Engineer: A tryptophan sits in a loop at this site on bacterial 3-isopropylmalate dehydratase, and we have a 79-residue minibinder to edit against it.

The target is: MSDIVKITKVRGTAVPIRGNDIDTDRIIPARYLKEATFARMGDYPFFDERFDASKKKKDHPFNDPEYKGASILFVNKNFGCGSSREHAPQALYRFGIQAIVGESFAAIFAGNCTMMGLPTVVVGAKEIAQLMKSVEDNPRTEYIVDLESKTISFGSQKMAIELPETYRTALTKGFWDSTALLRSNLNEVKKTAAKLPYMTGFTRS

The starting binder is: MSEEEPEKLRKDFDEAAVDIKKIAARKTNESYFLALVLFSMYIQAYGDAYDETGHPVFKELEKRAEAEKNAVYEEALKQ

Analyst: Every structure and outcome here comes from computation, with nothing measured at the bench. Each step edits the best binder so far, the parent, and is compared with it.

Engineer: The binder's Tyr42 lies against the target's Thr192, Lys195 and Leu196, hydrogen bonding to their backbone. How's binding affected by tyrosine 42 to phenylalanine?

Analyst: It isn't, really, in the prediction, so the parent stays. Phe42 loses the bonds but touches the same residues, suggesting the hydroxyl is dispensable.

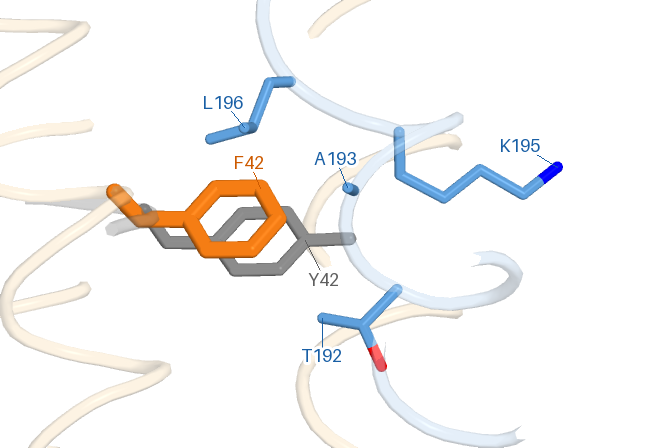
Tyrosine 42 to phenylalanine, old side chain gray and new orange, with target Thr192, Lys195 and Leu196 in blue. The close-ups each come from a single predicted structure, whose polar contacts are dashed; a bond that most other predictions lack is treated as absent in the text.

Engineer: Binder Asn29 hydrogen bonds to target Thr166 and Thr169, Glu30 meets target Phe175 and Leu181, and Tyr32 grazes Thr166. If asparagine 29 to aspartate, glutamate 30 to lysine and tyrosine 32 to aspartate were the only differences, would binding remain the same?

Analyst: No, it's predicted to decrease, and the edits are dropped. The binder can't be placed reliably, so there are no contacts to explain why.

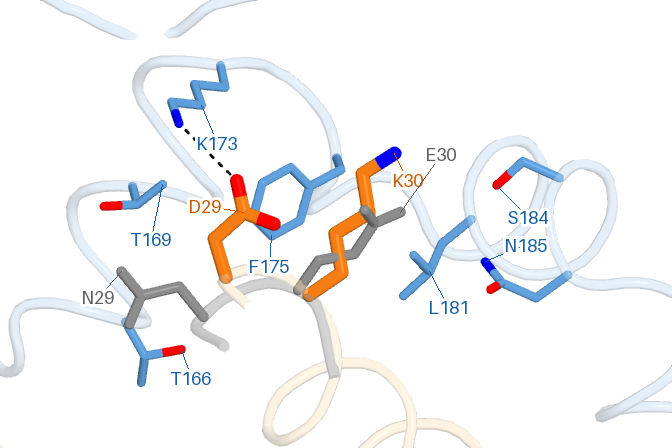
Asparagine 29 to aspartate and glutamate 30 to lysine, with target Thr166, Thr169, Phe175 and Leu181.

Engineer: Binder Phe58 rests on target Phe202. Does phenylalanine 58 to tyrosine make it bind better?

Analyst: No, predicted binding stays about the same, and we keep the parent. Tyr58 has no lasting target contact, so that aromatic pairing probably contributes little.

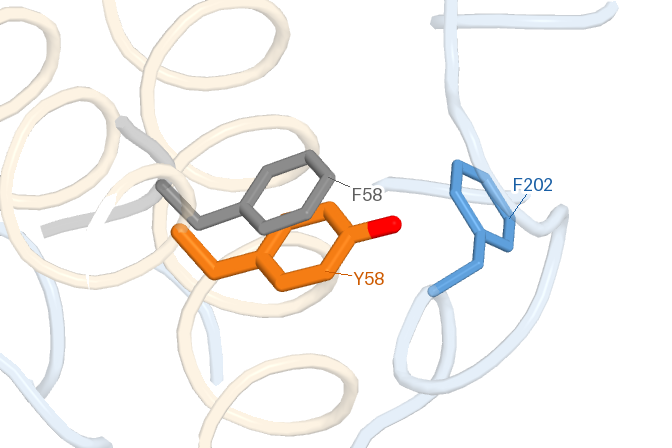
Phenylalanine 58 to tyrosine, with target Phe202.

Engineer: Binder Ser40 touches target Met115, Tyr42 has its backbone bonds, and Tyr73 meets target Ala107, Pro164 and Tyr167. Is binding gained or reduced with serine 40 to asparagine, tyrosine 42 to phenylalanine and tyrosine 73 to phenylalanine?

Analyst: Gained, as modelled, and this becomes the parent. Asn40 brushes target Glu86 and Met115, Phe42 keeps its packing, and Phe73 lies against target Gly111, Met115 and Tyr167. A less polar ring may suit that patch, but no single edit can take the credit.

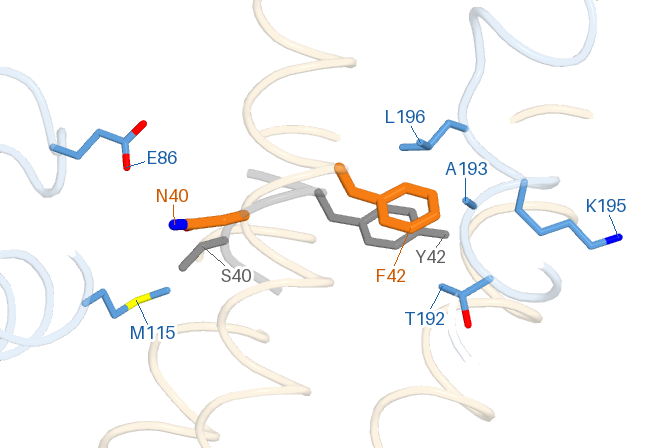
Tyrosine 42 to phenylalanine and serine 40 to asparagine, with target Glu86, Met115, Thr192 and Leu196.

Engineer: Binder Arg26 forms a salt bridge with target Glu188, Tyr46 touches target Pro197, and Phe73 sits as you describe. What do arginine 26 to lysine, tyrosine 46 to phenylalanine and phenylalanine 73 to tyrosine do to binding?

Analyst: Very little, by prediction, so the parent stands. Lys26 keeps the bridge, Phe46 grazes target Met199, and Tyr73 regains its earlier contacts as the binder shifts. That weakens the idea that position 73 drives the previous gain.

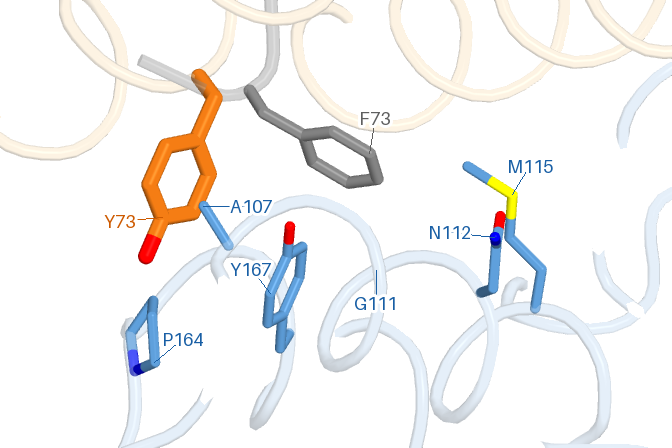
Phenylalanine 73 to tyrosine, with target Ala107, Met115, Pro164 and Tyr167.

Engineer: Binder Lys69 hydrogen bonds to target Asn112. If lysine 69 to tryptophan were the only difference, would binding remain the same?

Analyst: No, it's predicted to increase greatly, making this the new parent. Trp69 lies against target Ala107 and Ile108, and binder Asn29 recovers a hydrogen bond to target Thr166. The broad indole ring probably buries those nonpolar side chains better than a flexible, charged lysine can.

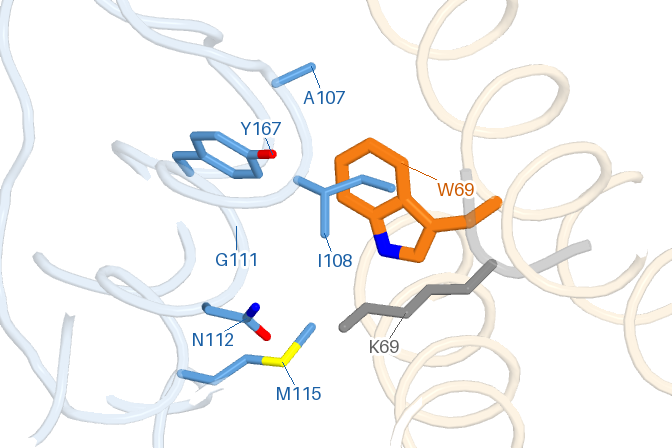
Lysine 69 to tryptophan, with target Ala107, Ile108 and Asn112.

Engineer: Target Thr166 bonds to binder Asn29 and lightly touches binder Ala76, while Phe42 covers target Thr192, Lys195 and Leu196. Do asparagine 29 to leucine, phenylalanine 42 to arginine and alanine 76 to arginine improve binding?

Analyst: No, predicted binding is far worse, and none is kept. Leu29 still packs but loses the hydrogen bonds, Arg42 retains only target Leu196, and Arg76 finds no stable partner. Lost polar bonds and lost ring packing may both contribute.

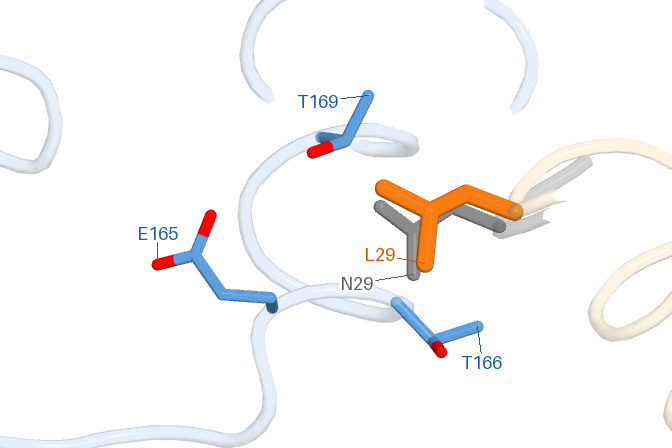
Asparagine 29 to leucine, with target Glu165, Thr166 and Thr169.

Engineer: Given those bonds to target Thr166, is binding gained or reduced with asparagine 29 to aspartate alone?

Analyst: Neither; the prediction is essentially unchanged, so Asn29 stays. Asp29 keeps the packing and bonds to target Thr169 instead, which may compensate. The earlier loss involving this edit probably needs its companion edits, though the parent differs.

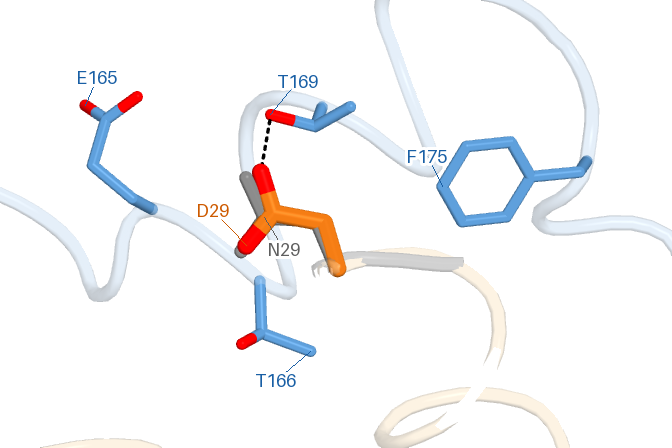
Asparagine 29 to aspartate, with target Thr166 and Thr169.

Engineer: Binder Glu66 hydrogen bonds to target Ser84 and leans on target Ile108. How's binding affected by glutamate 66 to tyrosine?

Analyst: Hardly at all, as computed, and the parent remains. Tyr66 keeps only the Ile108 contact, so the bond to Ser84 seems replaceable.

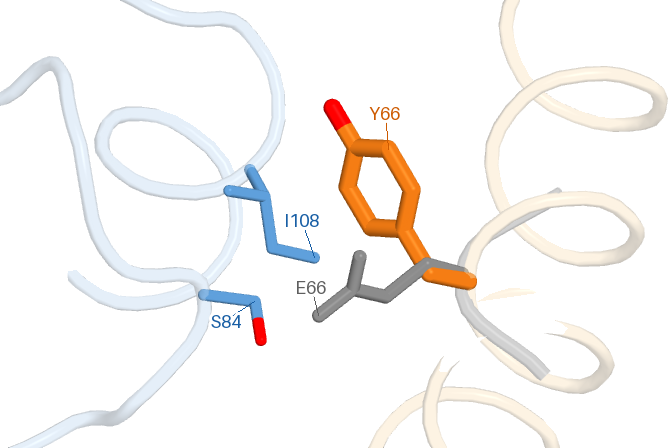
Glutamate 66 to tyrosine, with target Ser84 and Ile108.

Engineer: Binder Ile23 touches target Glu188. With only isoleucine 23 to tyrosine, would binding remain the same?

Analyst: Yes, it's expected to stay about level, so Ile23 stays. Tyr23 reaches target Val189 and hydrogen bonds to target Thr192 and the Glu188 backbone. Those bonds may merely replace ones made with water.

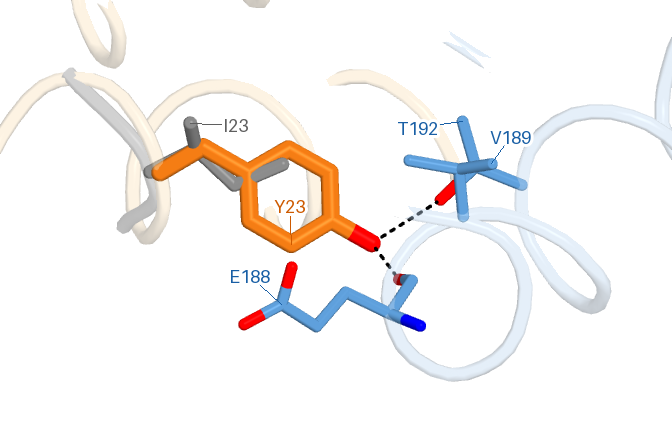
Isoleucine 23 to tyrosine, with target Glu188, Val189 and Thr192.

Engineer: Binder Asp12 and Asp48 form salt bridges with target Lys195 and Arg85 respectively, and Phe73 now meets target Ala107, Pro164 and Tyr167. Do aspartate 12 to asparagine, aspartate 48 to alanine and phenylalanine 73 to tyrosine strengthen binding?

Analyst: No, modelled binding is about the same, and the parent holds. Both bridges disappear, while Tyr73 touches what Phe73 does. Neither bridge looks essential, perhaps because other binder acids lie near those target charges.

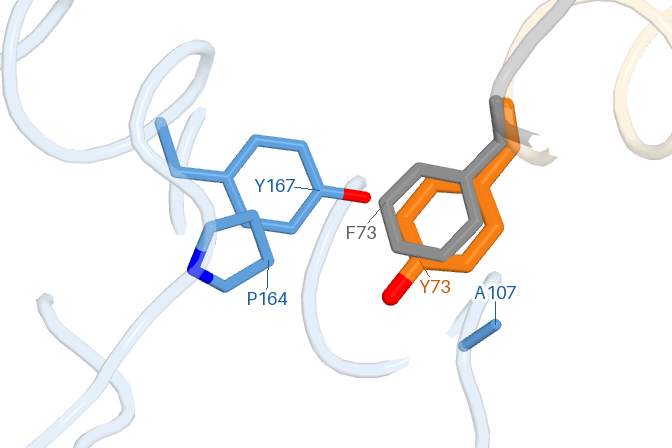
Phenylalanine 73 to tyrosine, with target Ala107, Pro164 and Tyr167.

Engineer: Binder Asn29 and Glu66 bond to target Thr166 and Ser84 respectively, and Trp69 covers target Ala107 and Ile108. Is binding gained or reduced with asparagine 29 to leucine, glutamate 66 to leucine and tryptophan 69 to isoleucine?

Analyst: Sharply reduced, in the prediction, so all are discarded. Those hydrogen bonds vanish, and Leu66 and Ile69 touch only target Ile108. Since position 66 tolerates losing its bond, the smaller side chain at 69 and leucine at 29 are likelier causes, though neither is isolated.

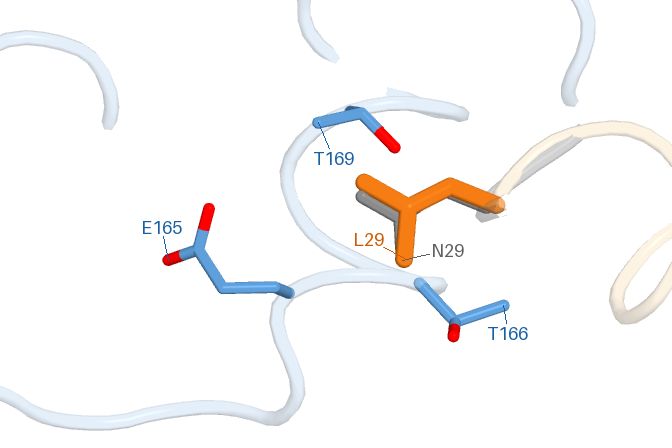
Asparagine 29 to leucine, with target Glu165, Thr166 and Thr169.

Engineer: Binder Asn70 just brushes target Ala107 and Ile108. How does binding respond to asparagine 70 to aspartate?

Analyst: It's predicted to barely move, leaving the parent in place. Asp70 only skims Ile108, probably too peripheral for its charge to matter.

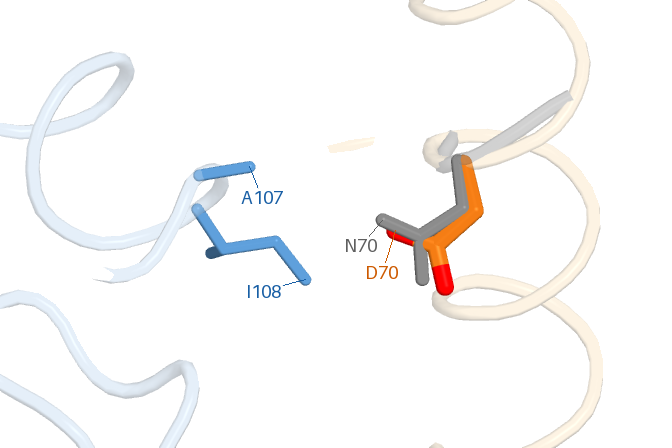
Asparagine 70 to aspartate, with target Ala107 and Ile108.

Engineer: Binder Leu36 grazes target Met115, Thr166 and Tyr167. Asn40 now bonds to target Asn112 and touches Met115, and Glu66 bonds to target Ser84. Would binding remain the same with leucine 36 to arginine, asparagine 40 to tyrosine and glutamate 66 to glutamine?

Analyst: No, it's predicted to fall steeply, so we keep the parent. Arg36 bonds to target Tyr167 and Tyr40 to Asn112, but Gln66 loses Ser84, and binder Asn29 loses its bonds to Thr166. Larger side chains at 36 and 40 may push the binder's second helix out of position.

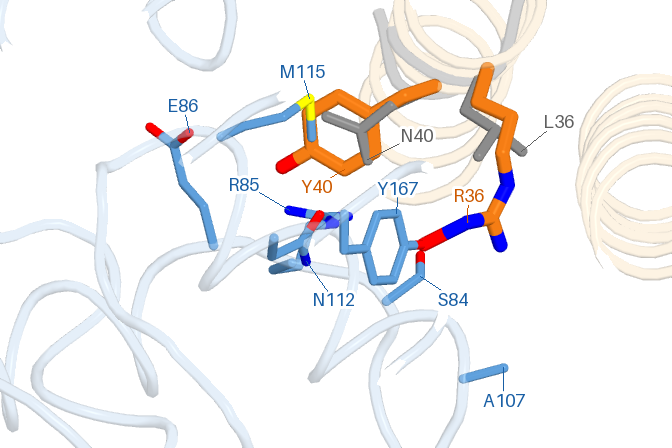
Asparagine 40 to tyrosine and leucine 36 to arginine, with target Asn112, Met115 and Tyr167.

Engineer: Binder Glu15 pairs with target Lys195, Asp19 skims target Thr192, and Leu36 has those light contacts. Do glutamate 15 to tryptophan, aspartate 19 to serine and leucine 36 to tryptophan give better binding?

Analyst: No, computed binding is much worse, and they're dropped. Trp15 rests on target Lys191 and Lys195, Ser19 still skims Thr192, and Trp36 presses on target Thr166 and Tyr167. Binder Phe33 loses Tyr167, while binder Asn29 and Asn40 each lose hydrogen bonding. Crowding at 36 is again plausible but unproven.

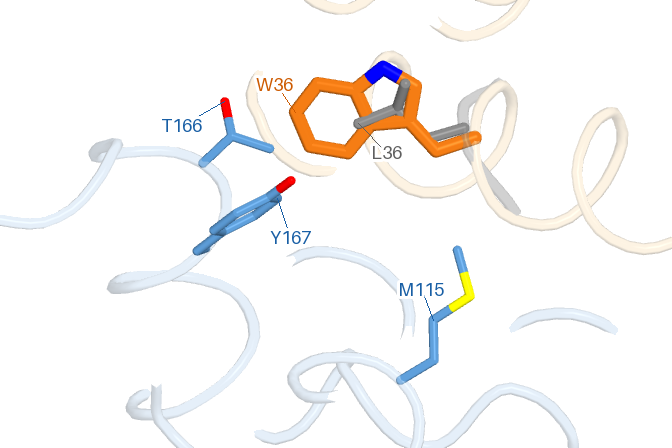
Leucine 36 to tryptophan, with target Met115, Thr166 and Tyr167.

Engineer: Take that salt bridge to target Lys195 by itself. Is binding gained or reduced with glutamate 15 to histidine?

Analyst: Neither, by prediction, so Glu15 stays. His15 touches Lys195 without the bridge, suggesting that its loss alone doesn't explain the previous drop.

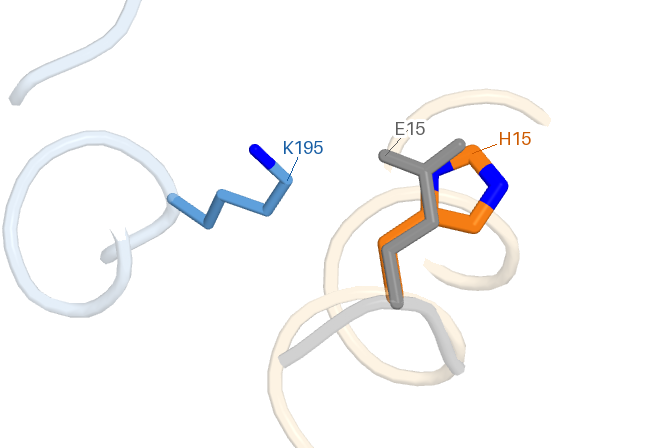
Glutamate 15 to histidine, with target Lys195.

Engineer: Binder Val37 nestles against target Met115, Ser178 and Leu182, Asn40 bonds to target Asn112, and Asp51 pairs with target Arg85 while its backbone bonds to target Lys34. How's binding affected by valine 37 to leucine, asparagine 40 to tryptophan and aspartate 51 to tryptophan?

Analyst: Negatively, as modelled, and the parent stays. Leu37 keeps the same partners, Trp40 adds packing against target Glu86 and Asn112, and Trp51 only rests on Lys34. Binder Gln44 loses its hold on Glu86, so bulk at 40 may displace it, though Asp51's lost bonds could also matter.

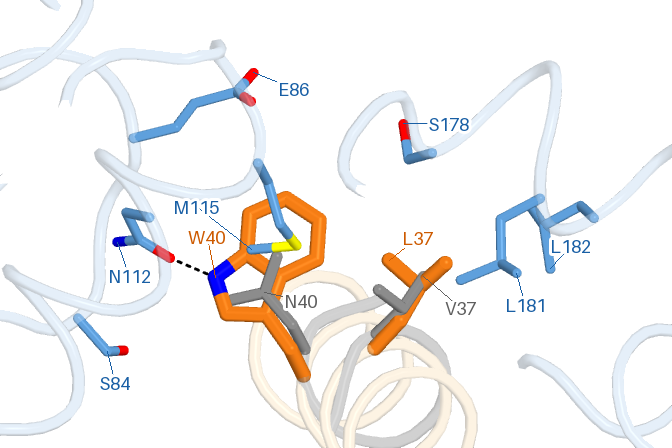
Valine 37 to leucine and asparagine 40 to tryptophan, with target Glu86, Asn112, Met115 and Leu182.

Engineer: Binder Phe33 sits among target Thr114, Met115, Thr166, Tyr167, Ala170, Phe175, Trp176 and Leu181. Binder Leu38 meets target Leu182 and Val189, and Asn40 bonds to target Asn112. Would binding remain the same with phenylalanine 33 to aspartate, leucine 38 to isoleucine and asparagine 40 to glutamate?

Analyst: No, it's expected to decrease greatly, and the edits are discarded. No dependable bound arrangement emerges, so the new contacts are unknown. Replacing a ring with a charge in a largely nonpolar pocket is the likeliest cause, but that edit isn't tested alone.

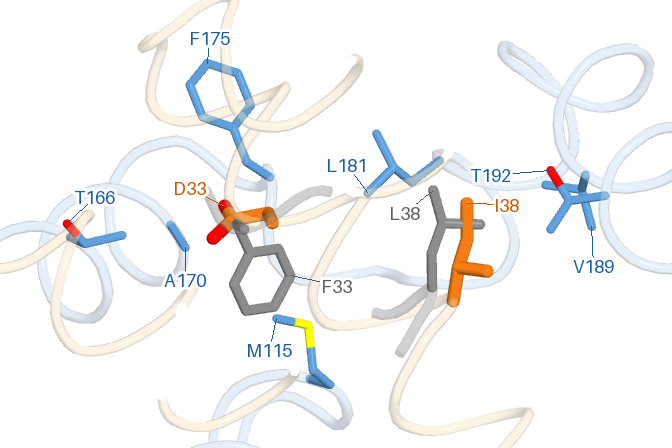
Phenylalanine 33 to aspartate and leucine 38 to isoleucine, with target Met115, Phe175, Leu181 and Val189.

Engineer: Which design comes out best overall?

Analyst: The one carrying serine 40 to asparagine, tyrosine 42 to phenylalanine, lysine 69 to tryptophan and tyrosine 73 to phenylalanine. It's predicted to bind far better than the start, with a confidently modelled interface.

Its sequence is: MSEEEPEKLRKDFDEAAVDIKKIAARKTNESYFLALVLFNMFIQAYGDAYDETGHPVFKELEKRAEAEWNAVFEEALKQ

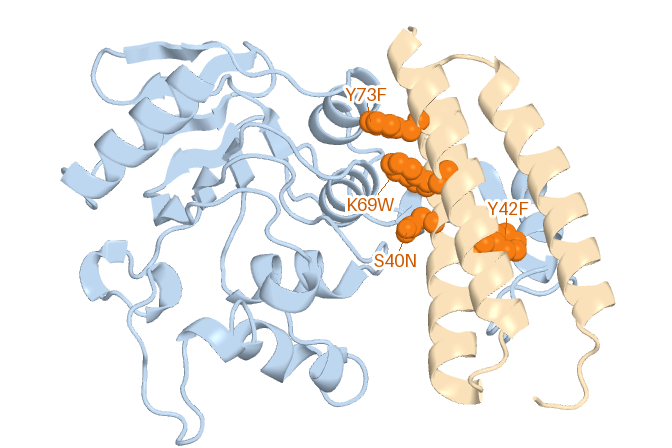
The final complex, target pale blue and binder pale orange, with side chains that differ from the start as orange spheres.

Engineer: So what does this target want from a binder?

Analyst: The predictions favor a nonpolar face on the binder's second helix, with Phe33 in the pocket lined by target Trp176, and binder Leu34, Val37, Leu38, Met41 and a ring at 42 continuing along the surface. On the third helix they favor tryptophan at 69 over target Ala107 and Ile108, the only gain traced to a single edit. Either phenylalanine or tyrosine appears to serve at 42 and 73.

They also favor compact polar side chains at binder position 29, facing target Thr166 and Thr169, and at 40, facing target Asn112. The salt bridges from binder positions 12, 15 and 48 seem to matter little, as do extra hydrogen bonds from 23. They argue against charge at 33, leucine at 29, arginine at 42, bulk at 36 or 40, and shrinking Trp69 to isoleucine, though each of those warnings rests on edits made in combination.